A protein surface that mixes hydrocarbon with charge sets a binder two chemical tasks at once: it must cover nonpolar side chains while leaving ionized ones with a partner or with access to water. The site studied here, on the transcriptional regulator MntR from Bacillota, was such a surface, mostly helical and bordered by a C-terminal tail. The binder was a 120-residue nanobody. All structures and effects on binding described here came from a predictive model, and none from laboratory measurement.

The target sequence was: MTINESVENYLETILILSQKSPIVRSIDIATELNFKKSSVSVAMKNLREKEYITMTNEGYIHLTEAGQKIANMVYEKHTFLSGWLENLGVNDKTAAEDACRIEHVISNESFEAIKKYVNKNTRNINL

The starting nanobody sequence was: DVQLVESGGGLVQAGGSLGLSCAASGTLGLILSMGWYRQAPGKQREMVATSFGRDTAVYADSAKGRFTISRDNAKNTVYLQMNSLKPEDTAVYYCNYKQFESLTSLEDYWGQGTQVTVSS

Computed backbone of the complex, before any changes:
Amino acid sequence: MTINESVENYLETILILSQKSPIVRSIDIATELNFKKSSVSVAMKNLREKEYITMTNEGYIHLTEAGQKIANMVYEKHTFLSGWLENLGVNDKTAAEDACRIEHVISNESFEAIKKYVNKNTRNINL
Amino acid sequence: DVQLVESGGGLVQAGGSLGLSCAASGTLGLILSMGWYRQAPGKQREMVATSFGRDTAVYADSAKGRFTISRDNAKNTVYLQMNSLKPEDTAVYYCNYKQFESLTSLEDYWGQGTQVTVSS
Repeated sequence: MTINESVENYLETILILSQKSPIVRSIDIATELNFKKSSVSVAMKNLREKEYITMTNEGYIHLTEAGQKIANMVYEKHTFLSGWLENLGVNDKTAAEDACRIEHVISNESFEAIKKYVNKNTRNINL
Repeated sequence: DVQLVESGGGLVQAGGSLGLSCAASGTLGLILSMGWYRQAPGKQREMVATSFGRDTAVYADSAKGRFTISRDNAKNTVYLQMNSLKPEDTAVYYCNYKQFESLTSLEDYWGQGTQVTVSS
């Protein structure tokens, strides 16, 4: 697991959890990812040092502007790839799992090229 | 605990236009897709249009060039503009939201449906 893939996975998870609850803590992340709490604690320290998150005295985690940008970019890849694979006939669970695998390793250049191709071929022409 | 409210159905003459909307309320997670399906009597429910990602839309062949899906993310609302309607478009139209329960787990929500009837 690369540092970039780990960072993206944690930030995306924080984004998703923050939509469900106003409070996100390390235990919530550990439960969501099925990781050890000790591993998540180390990861949160690293994200805090990189200024991708802040943490309150109560241990409440918030994305910074920089963290939010990364989380949103990965989330866009996740929703596009999941939706596209489903459109190609892949079942929902497999599509989401494979999207999760692809979104962290695909370059932005390749992702944008795929998106452009798909949008061109599905474009609705109103006349 | 997500509720979908469709509106805009009705009776329209062939060649006419009709706009459908579907608003979501309740506890929303992160949305994978918003879409429209339809079911005519004696037929299976079929996809009409689906919006996913930031700005990607896909259409059934029967809808291409006539129907346009759009959404207002701030209002959690999806729209279907239907132009050049044909009697074959007569069906109950359902909105569908798919949202993530987790990164790899999805949940579907369906509206109750709105009747669209196109008279010849």

Residues are numbered sequentially along each chain, without an antibody numbering scheme. At the start, the nanobody's CDR1 lay against the target's Tyr75 and its neighbors, CDR2 covered Phe80, Gly83 and Trp84, and CDR3 stretched from Glu12 to Asp92. Framework backbone hydrogen-bonded to the target's Asn124. A script chose the substitutions, all in the nanobody, and each variant was compared with the reference, the best design up to that point.

The first trial combined Lys98→Ile and Phe100→Arg in CDR3. Lys98 had formed salt bridges with the target's Glu86 and Asp92, while Phe100 had rested on Tyr75, His78 and Thr79. By the model, the variant was far less likely to bind. It had no dependable placement on the target. Isoleucine cannot pair with carboxylates, which offered one explanation, but this trial alone could not separate the substitutions.

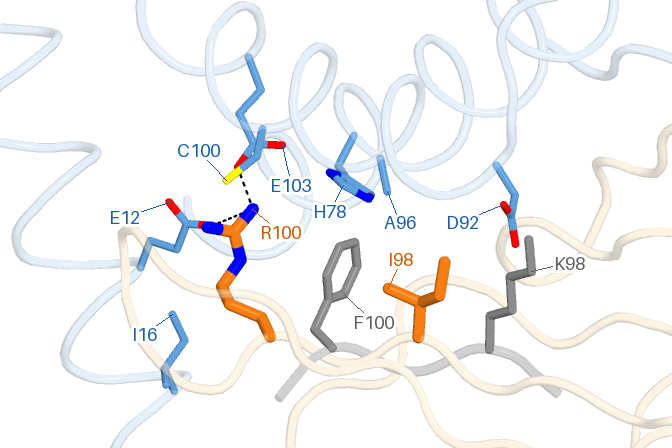
Lys98→Ile and Phe100→Arg near the target's Glu12, His78 and Asp92, with old side chains in gray, new ones in orange and target residues in blue. The close-ups each come from a single predicted structure, whose polar contacts are dashed; some don't hold up in repeat predictions, and the text doesn't count them.

The second trial made Leu30→Val in CDR1, where leucine had packed against the target's Leu15, Ile16, Gln19 and Tyr75. A weaker binder was expected, and the complex could not be modelled with confidence. Valine is also nonpolar, but it is shorter and branches next to the backbone, so it probably filled this patch less well.

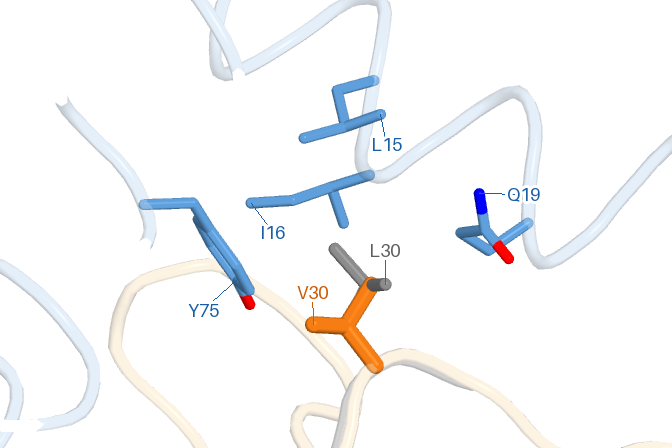
Leu30→Val beside the target's Leu15, Ile16, Gln19 and Tyr75.

Phe100→Tyr and Ser102→Gln came next, altering the CDR3 ring that lay on the target's Tyr75, His78 and Thr79 and a serine that only grazed Lys20 and Glu32. The model made this variant less likely to bind and left its position uncertain. Either the added hydroxyl or the longer glutamine might have been hard to accommodate.

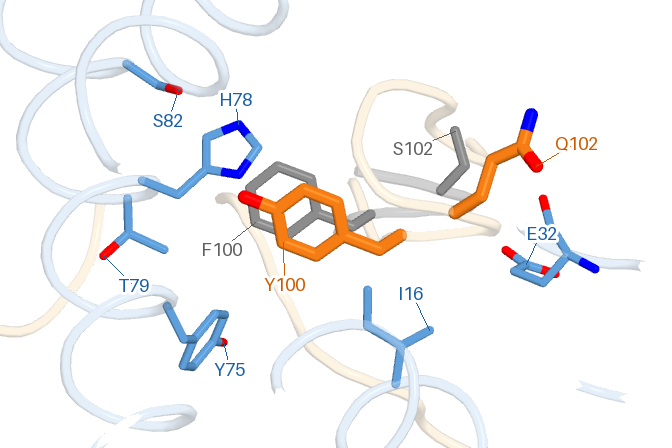
Phe100→Tyr and Ser102→Gln with the target's Glu32, Tyr75, His78 and Thr79.

The fourth trial paired Leu32→Asn in CDR1 with Thr56→Lys in CDR2. Leu32 had lain against the target's Thr79 and Ser82, and Thr56 had both touched Phe80 and hydrogen-bonded to Asn119. The result was expected to be a much weaker binder. No reliable complex emerged. Asparagine offered less nonpolar surface, and lysine may have brought positive charge close to the target's Lys115; either could have contributed.

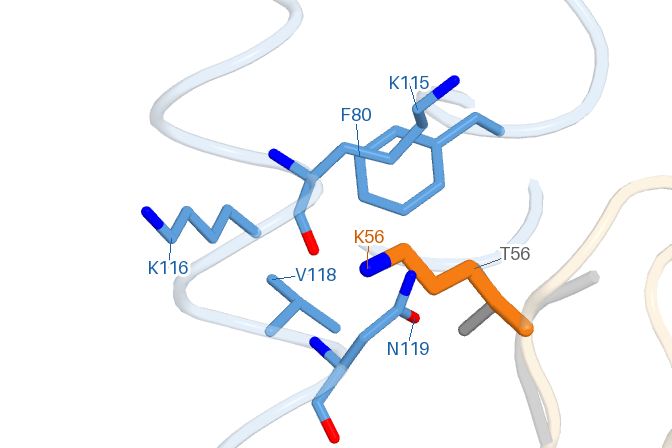
Thr56→Lys near the target's Phe80, Lys115 and Asn119, with the variant laid onto the earlier design's pose.

In the fifth trial, Leu30→Ser replaced the leucine on the target's Leu15, Ile16, Gln19 and Tyr75, and Asp55→Asn altered a CDR2 residue in slight contact with Asn119. Binding became far less likely, by the model, and no firm pose was found. Lost leucine packing was the more obvious suspect, although the aspartate's charge had also gone.

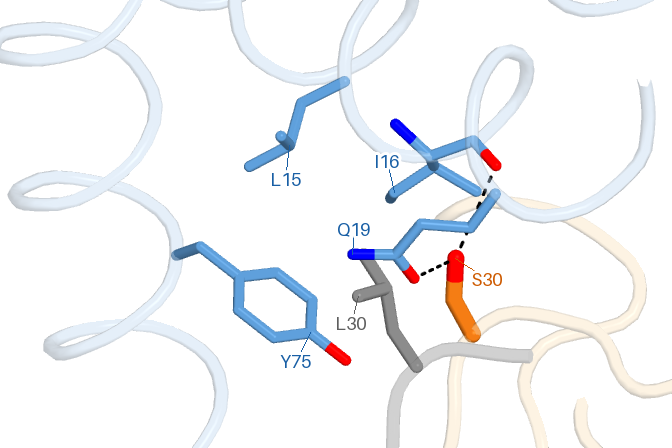
Leu30→Ser among the target's Leu15, Ile16, Gln19 and Tyr75.

The sixth trial changed the same leucine, as Leu30→His, together with Gly53→Ser in CDR2, where glycine had brushed the target's Thr79 and Phe80. A much weaker binder was expected, again with no settled orientation. A flat, polar imidazole may have suited the leucine's patch poorly, or serine may have crowded the space beside the glycine.

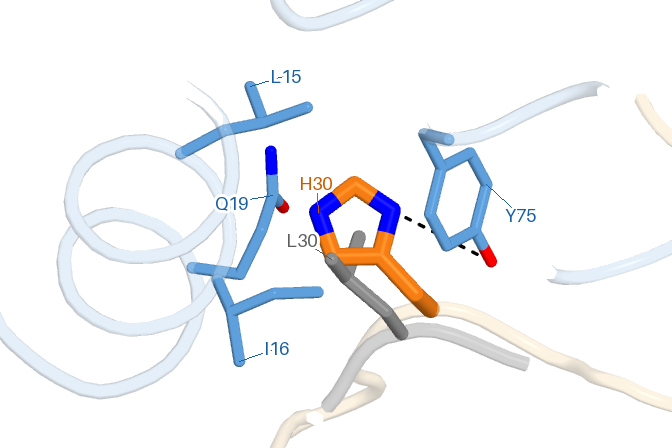
Leu30→His with the target's Leu15, Ile16, Gln19 and Tyr75.

Thr104→Asn, in the seventh trial, replaced a CDR3 residue that packed on the target's Glu97. The variant was less likely to bind, by the model. Its contacts could not be assigned reliably, but threonine's methyl group and branched shape may have provided a fit that the amide lacked.

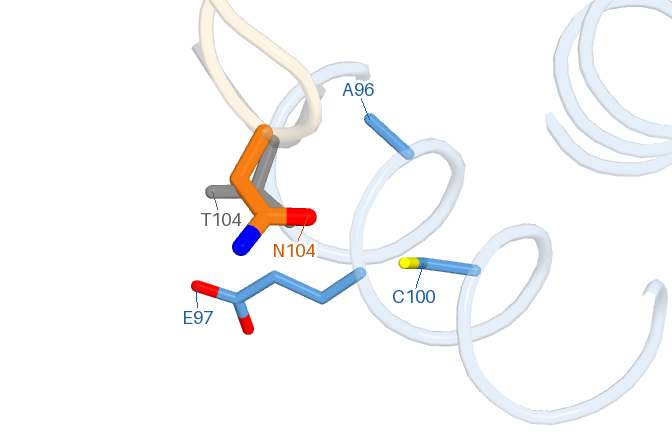
Thr104→Asn near the target's Ala96, Glu97 and Cys100.

The eighth trial tested Phe100→Arg alone, removing the ring from the target's Tyr75, His78 and Thr79. This variant was expected to be a stronger binder and became the reference. Arg100 formed a salt bridge with Glu12 and packed on Ile16 and His78, suggesting that a long chain with a positive tip could satisfy both the nonpolar and acidic parts of this spot. The binder's Leu103 gained contact with Asn9 and Leu33, and its Thr104 with Cys100, although CDR2 lost contacts with Thr122 and Lys98 lost its bridge to Glu86. In retrospect, Lys98→Ile was the likely cause of the first trial's outcome.

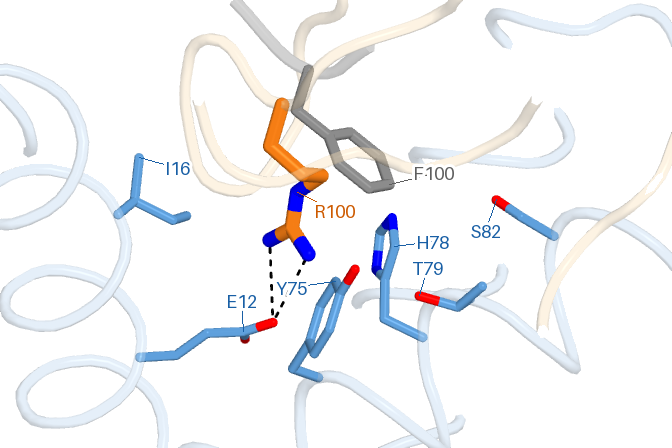
Phe100→Arg with the target's Glu12, Ile16, Tyr75 and His78.

The ninth trial introduced Gly29→Leu in CDR1 and Val58→Leu in CDR2. The glycine had scarcely reached the target's Gln19, and the valine had packed on Asn87. By the model, binding was about as likely as before, so the reference was kept. The nanobody shifted, with Leu29 meeting Gln19 and Leu58 reaching Trp84 and Val118. Meanwhile, its Leu30 left Leu15 and Gln19, and its Ile31 lost a backbone hydrogen bond to Tyr75. Gains and losses apparently cancelled.

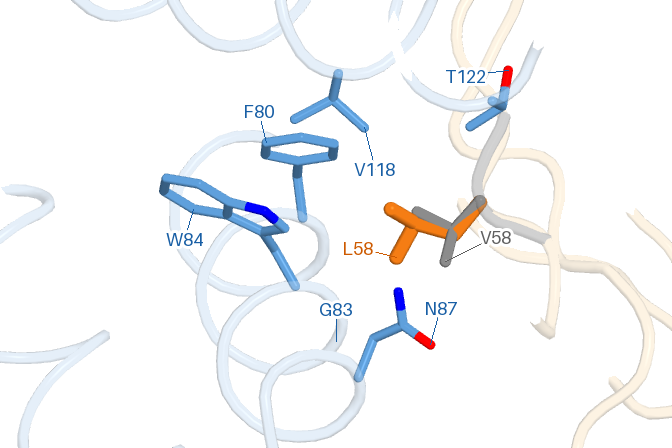
Val58→Leu near the target's Trp84, Asn87 and Val118, with the old binder laid onto the new pose.

Leu28→Val in CDR1 and Phe52→Ser in CDR2 made up the tenth trial. Leu28 had been in marginal contact with the target's Gln19, while Phe52 lay over Gly83. The pair was expected to give a weaker binder, and its pose was unresolved. Glycine leaves a hollow on a helix that a ring can cover and serine cannot, a plausible cause that was not isolated.

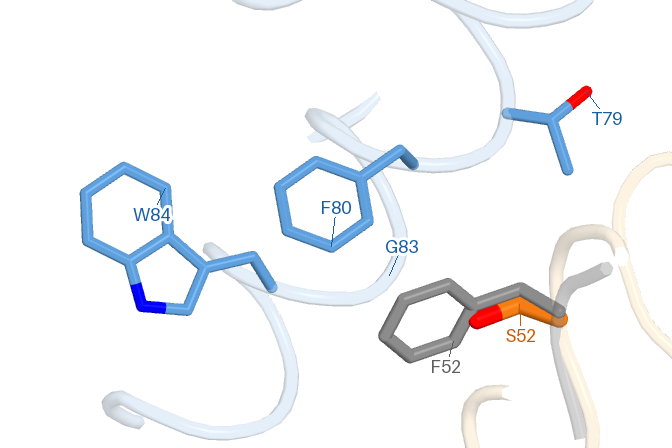
Phe52→Ser beside the target's Phe80, Gly83 and Trp84.

The eleventh trial made Ile31→Pro at the CDR1 position whose backbone hydrogen-bonded to the target's Tyr75. The model judged this variant far more likely to bind, and it became the reference. Proline itself only grazed Tyr75 and Thr79. Elsewhere, the binder's Ala57 regained a backbone hydrogen bond to Thr122, Lys98 recovered its bridge to Glu86, and Arg100 packed on Tyr75, while Leu106 left Ala96. Proline's own contacts did not explain so large an effect; its ring may have held the loop in a shape that seated the whole nanobody better.

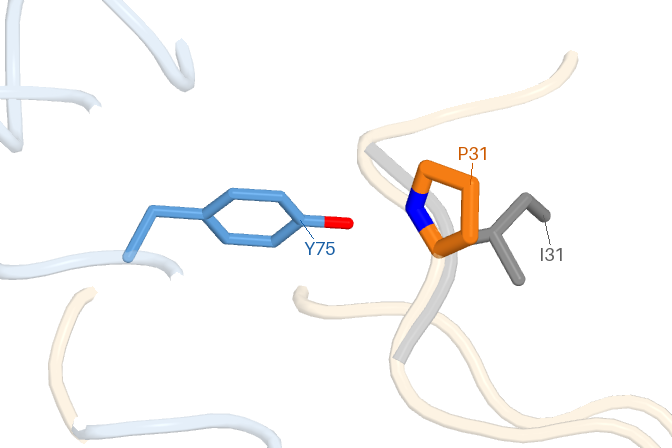
Ile31→Pro next to the target's Tyr75.

In the twelfth trial, Phe52→Gln accompanied Arg100→Met. Phe52 now packed on the target's Phe80, Gly83 and Trp84, and Arg100 bridged to Glu12, hydrogen-bonded to His78 and lay along Ile16 and Tyr75. The expectation was of a much weaker binder. Gln52 kept only the Gly83 contact, while Met100 packed on Ile16, Tyr75 and His78 without the polar bonds. A new salt bridge from the binder's Asp55 to Lys115 evidently did not compensate. Both lost aromatic packing and lost charge pairing could have mattered.

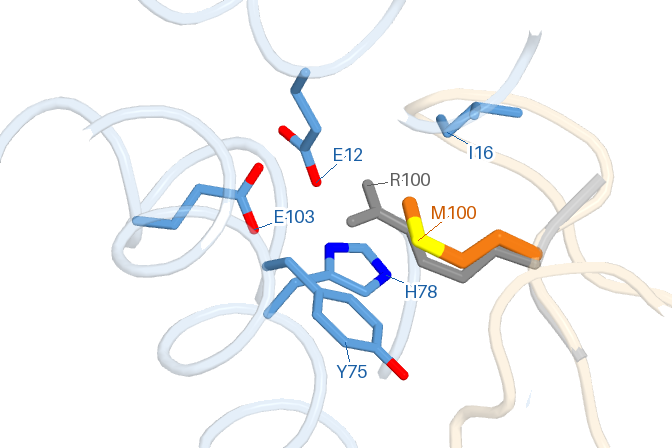
Arg100→Met with the target's Glu12, Ile16, Tyr75 and His78.

The thirteenth trial applied Leu30→Ser by itself, at a leucine that in this reference packed on the target's Tyr75. The variant was far less likely to bind, by the model. Ser30 made a backbone hydrogen bond to Tyr75, but the packing was gone. Together with the valine result, this suggested that the position needed leucine's nonpolar reach.

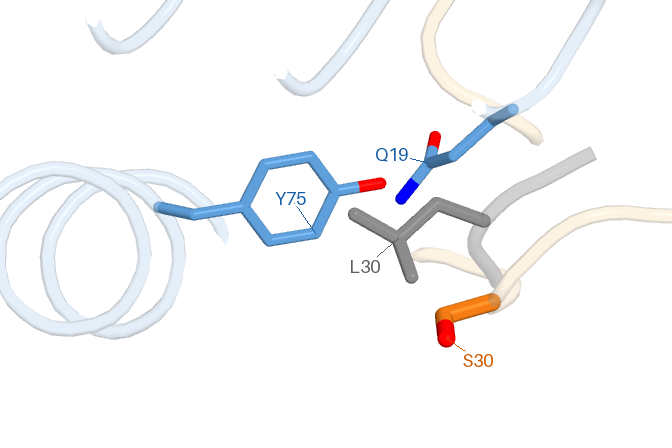
Leu30→Ser near the target's Gln19 and Tyr75, with the old binder laid onto the new pose.

Asp55→Leu, in the fourteenth trial, changed a CDR2 residue that lightly touched the target's Asn119, Ile125 and Asn126. A weaker binder was expected. Leu55 merely brushed Asn119, while the binder's Thr56 lost contact with Phe80 and its Phe67 lost a backbone hydrogen bond to Asn124. Leucine found no packing in this fairly polar setting and may have unsettled the loop.

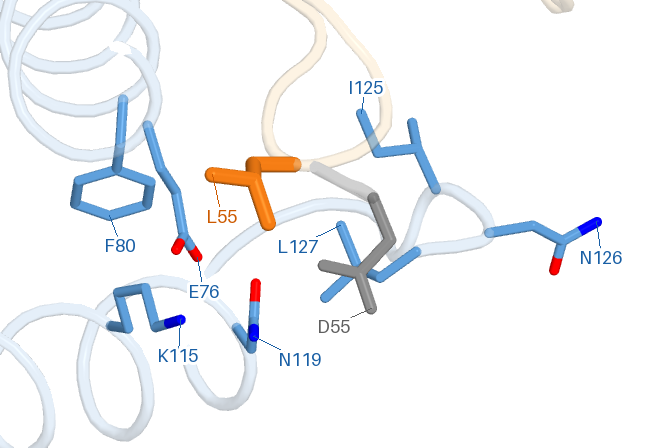
Asp55→Leu near the target's Lys115, Asn119, Ile125 and Asn126.

The fifteenth trial combined Leu106→Arg and Asp108→Lys in CDR3. Leu106 had packed against the target's Asp92, and Asp108 had held a like charge near that same residue. This variant was more likely to bind, by the model, and became the reference. Arg106 still packed on Asp92 and formed salt bridges with it and Glu86, and Lys108 also paired with Asp92, though Arg100 lost contact with Tyr75. Replacing repulsion with attraction at this acidic patch probably explained the gain, but each substitution's share remained unknown.

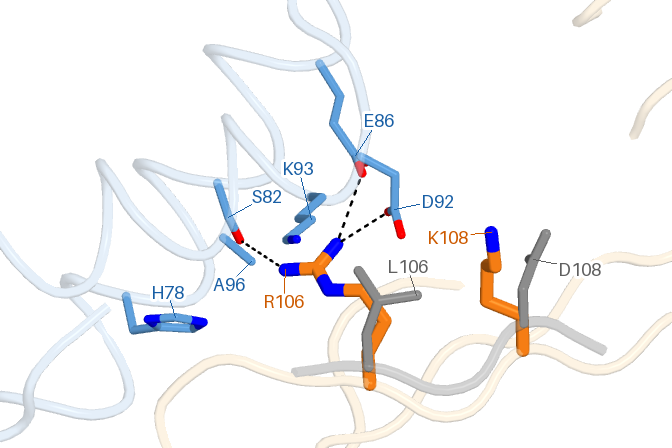
Leu106→Arg and Asp108→Lys with the target's Glu86 and Asp92.

The sixteenth trial made Thr27→Ile at a CDR1 position with no persistent target contact. The variant was expected to be a weaker binder. Ile27 found no steady partner either, but the binder's Leu30 lost its packing on Leu15, Gln19 and Tyr75, gaining a backbone hydrogen bond to Tyr75 instead. Despite small contact gains in CDR3, an indirect change in CDR1's shape seemed to have been costly.

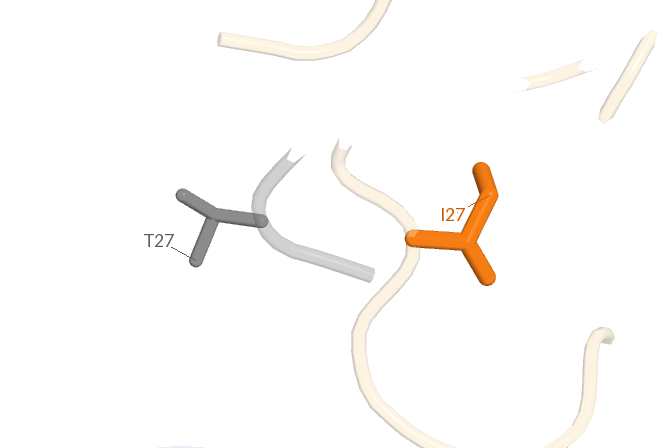
Thr27→Ile with the old binder laid onto the new pose and no target residue close enough to be drawn.

Val58→Ala, in the seventeenth trial, shortened the CDR2 side chain resting on the target's Asn87 and Thr122. The modelled likelihood of binding was essentially unchanged, and the reference stood. Ala58 touched Asn87 but not Thr122. As the earlier leucine had hinted, size appeared to matter little here.

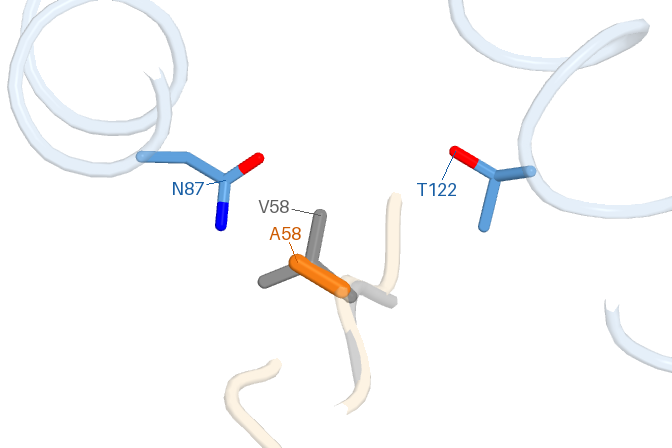
Val58→Ala beside the target's Asn87 and Thr122.

The eighteenth trial joined Leu30→Asn with Pro31→Val. Leu30 packed on the target's Leu15, Ile16, Gln19 and Tyr75, and in this reference Pro31's backbone hydrogen-bonded to Tyr75. By the model, the variant was less likely to bind. Val31 kept that bond, but Asn30 touched only Gln19 and Tyr75, and the framework's Gly65, Phe67 and Thr68 lost their hydrogen bonds to Asn124. Reduced nonpolar contact, a looser loop or both could have been responsible.

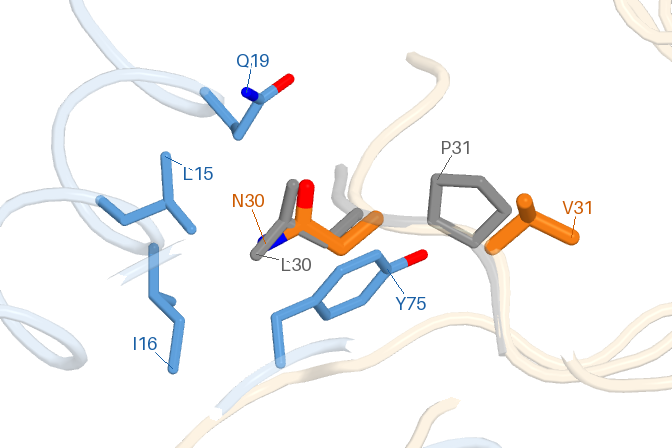
Leu30→Asn and Pro31→Val with the target's Leu15, Ile16, Gln19 and Tyr75.

The best design overall was therefore the reference from the fifteenth trial, carrying Ile31→Pro, Phe100→Arg, Leu106→Arg and Asp108→Lys. It was expected to be a far stronger binder than the starting nanobody, and its interface was predicted with confidence.

Its sequence was: DVQLVESGGGLVQAGGSLGLSCAASGTLGLPLSMGWYRQAPGKQREMVATSFGRDTAVYADSAKGRFTISRDNAKNTVYLQMNSLKPEDTAVYYCNYKQRESLTSREKYWGQGTQVTVSS

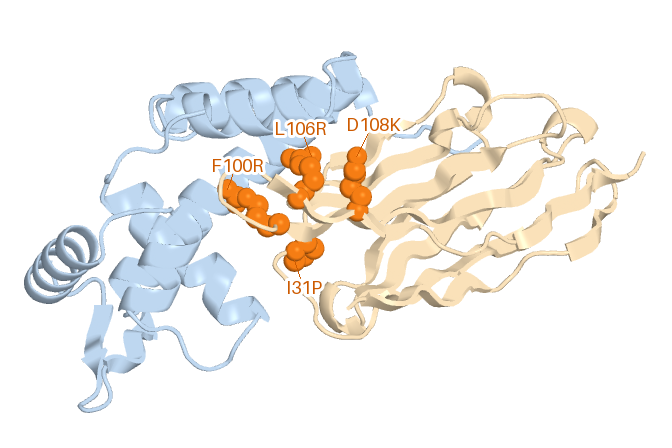
The whole final complex, with the target in pale blue, the binder in pale orange and the side chains that differ from the start as orange spheres.

Taken together, the predictions favored a binder that met the target's acids with long, positive side chains: Arg100 against Glu12, and Lys98, Arg106 and Lys108 around Glu86 and Asp92. They also favored leucine at binder position 30 on the target's Leu15, Ile16, Gln19 and Tyr75, with proline beside it at 31, probably for loop shape. Threonine was preferred at 27 and 104, and aspartate at 55, whereas 58 tolerated nonpolar side chains of different sizes. Evidence for the binder's Phe52 over Phe80, Gly83 and Trp84, and for its Leu32 and Thr56, came only from paired substitutions but supported keeping them, and the best design retained the framework hydrogen bonds to Asn124. The changes to avoid, by the model, were a shorter or polar residue at 30, loss of the ring at 52, removal of positive charge facing the acidic residues, and added hydrocarbon where the target offered nothing to pack against.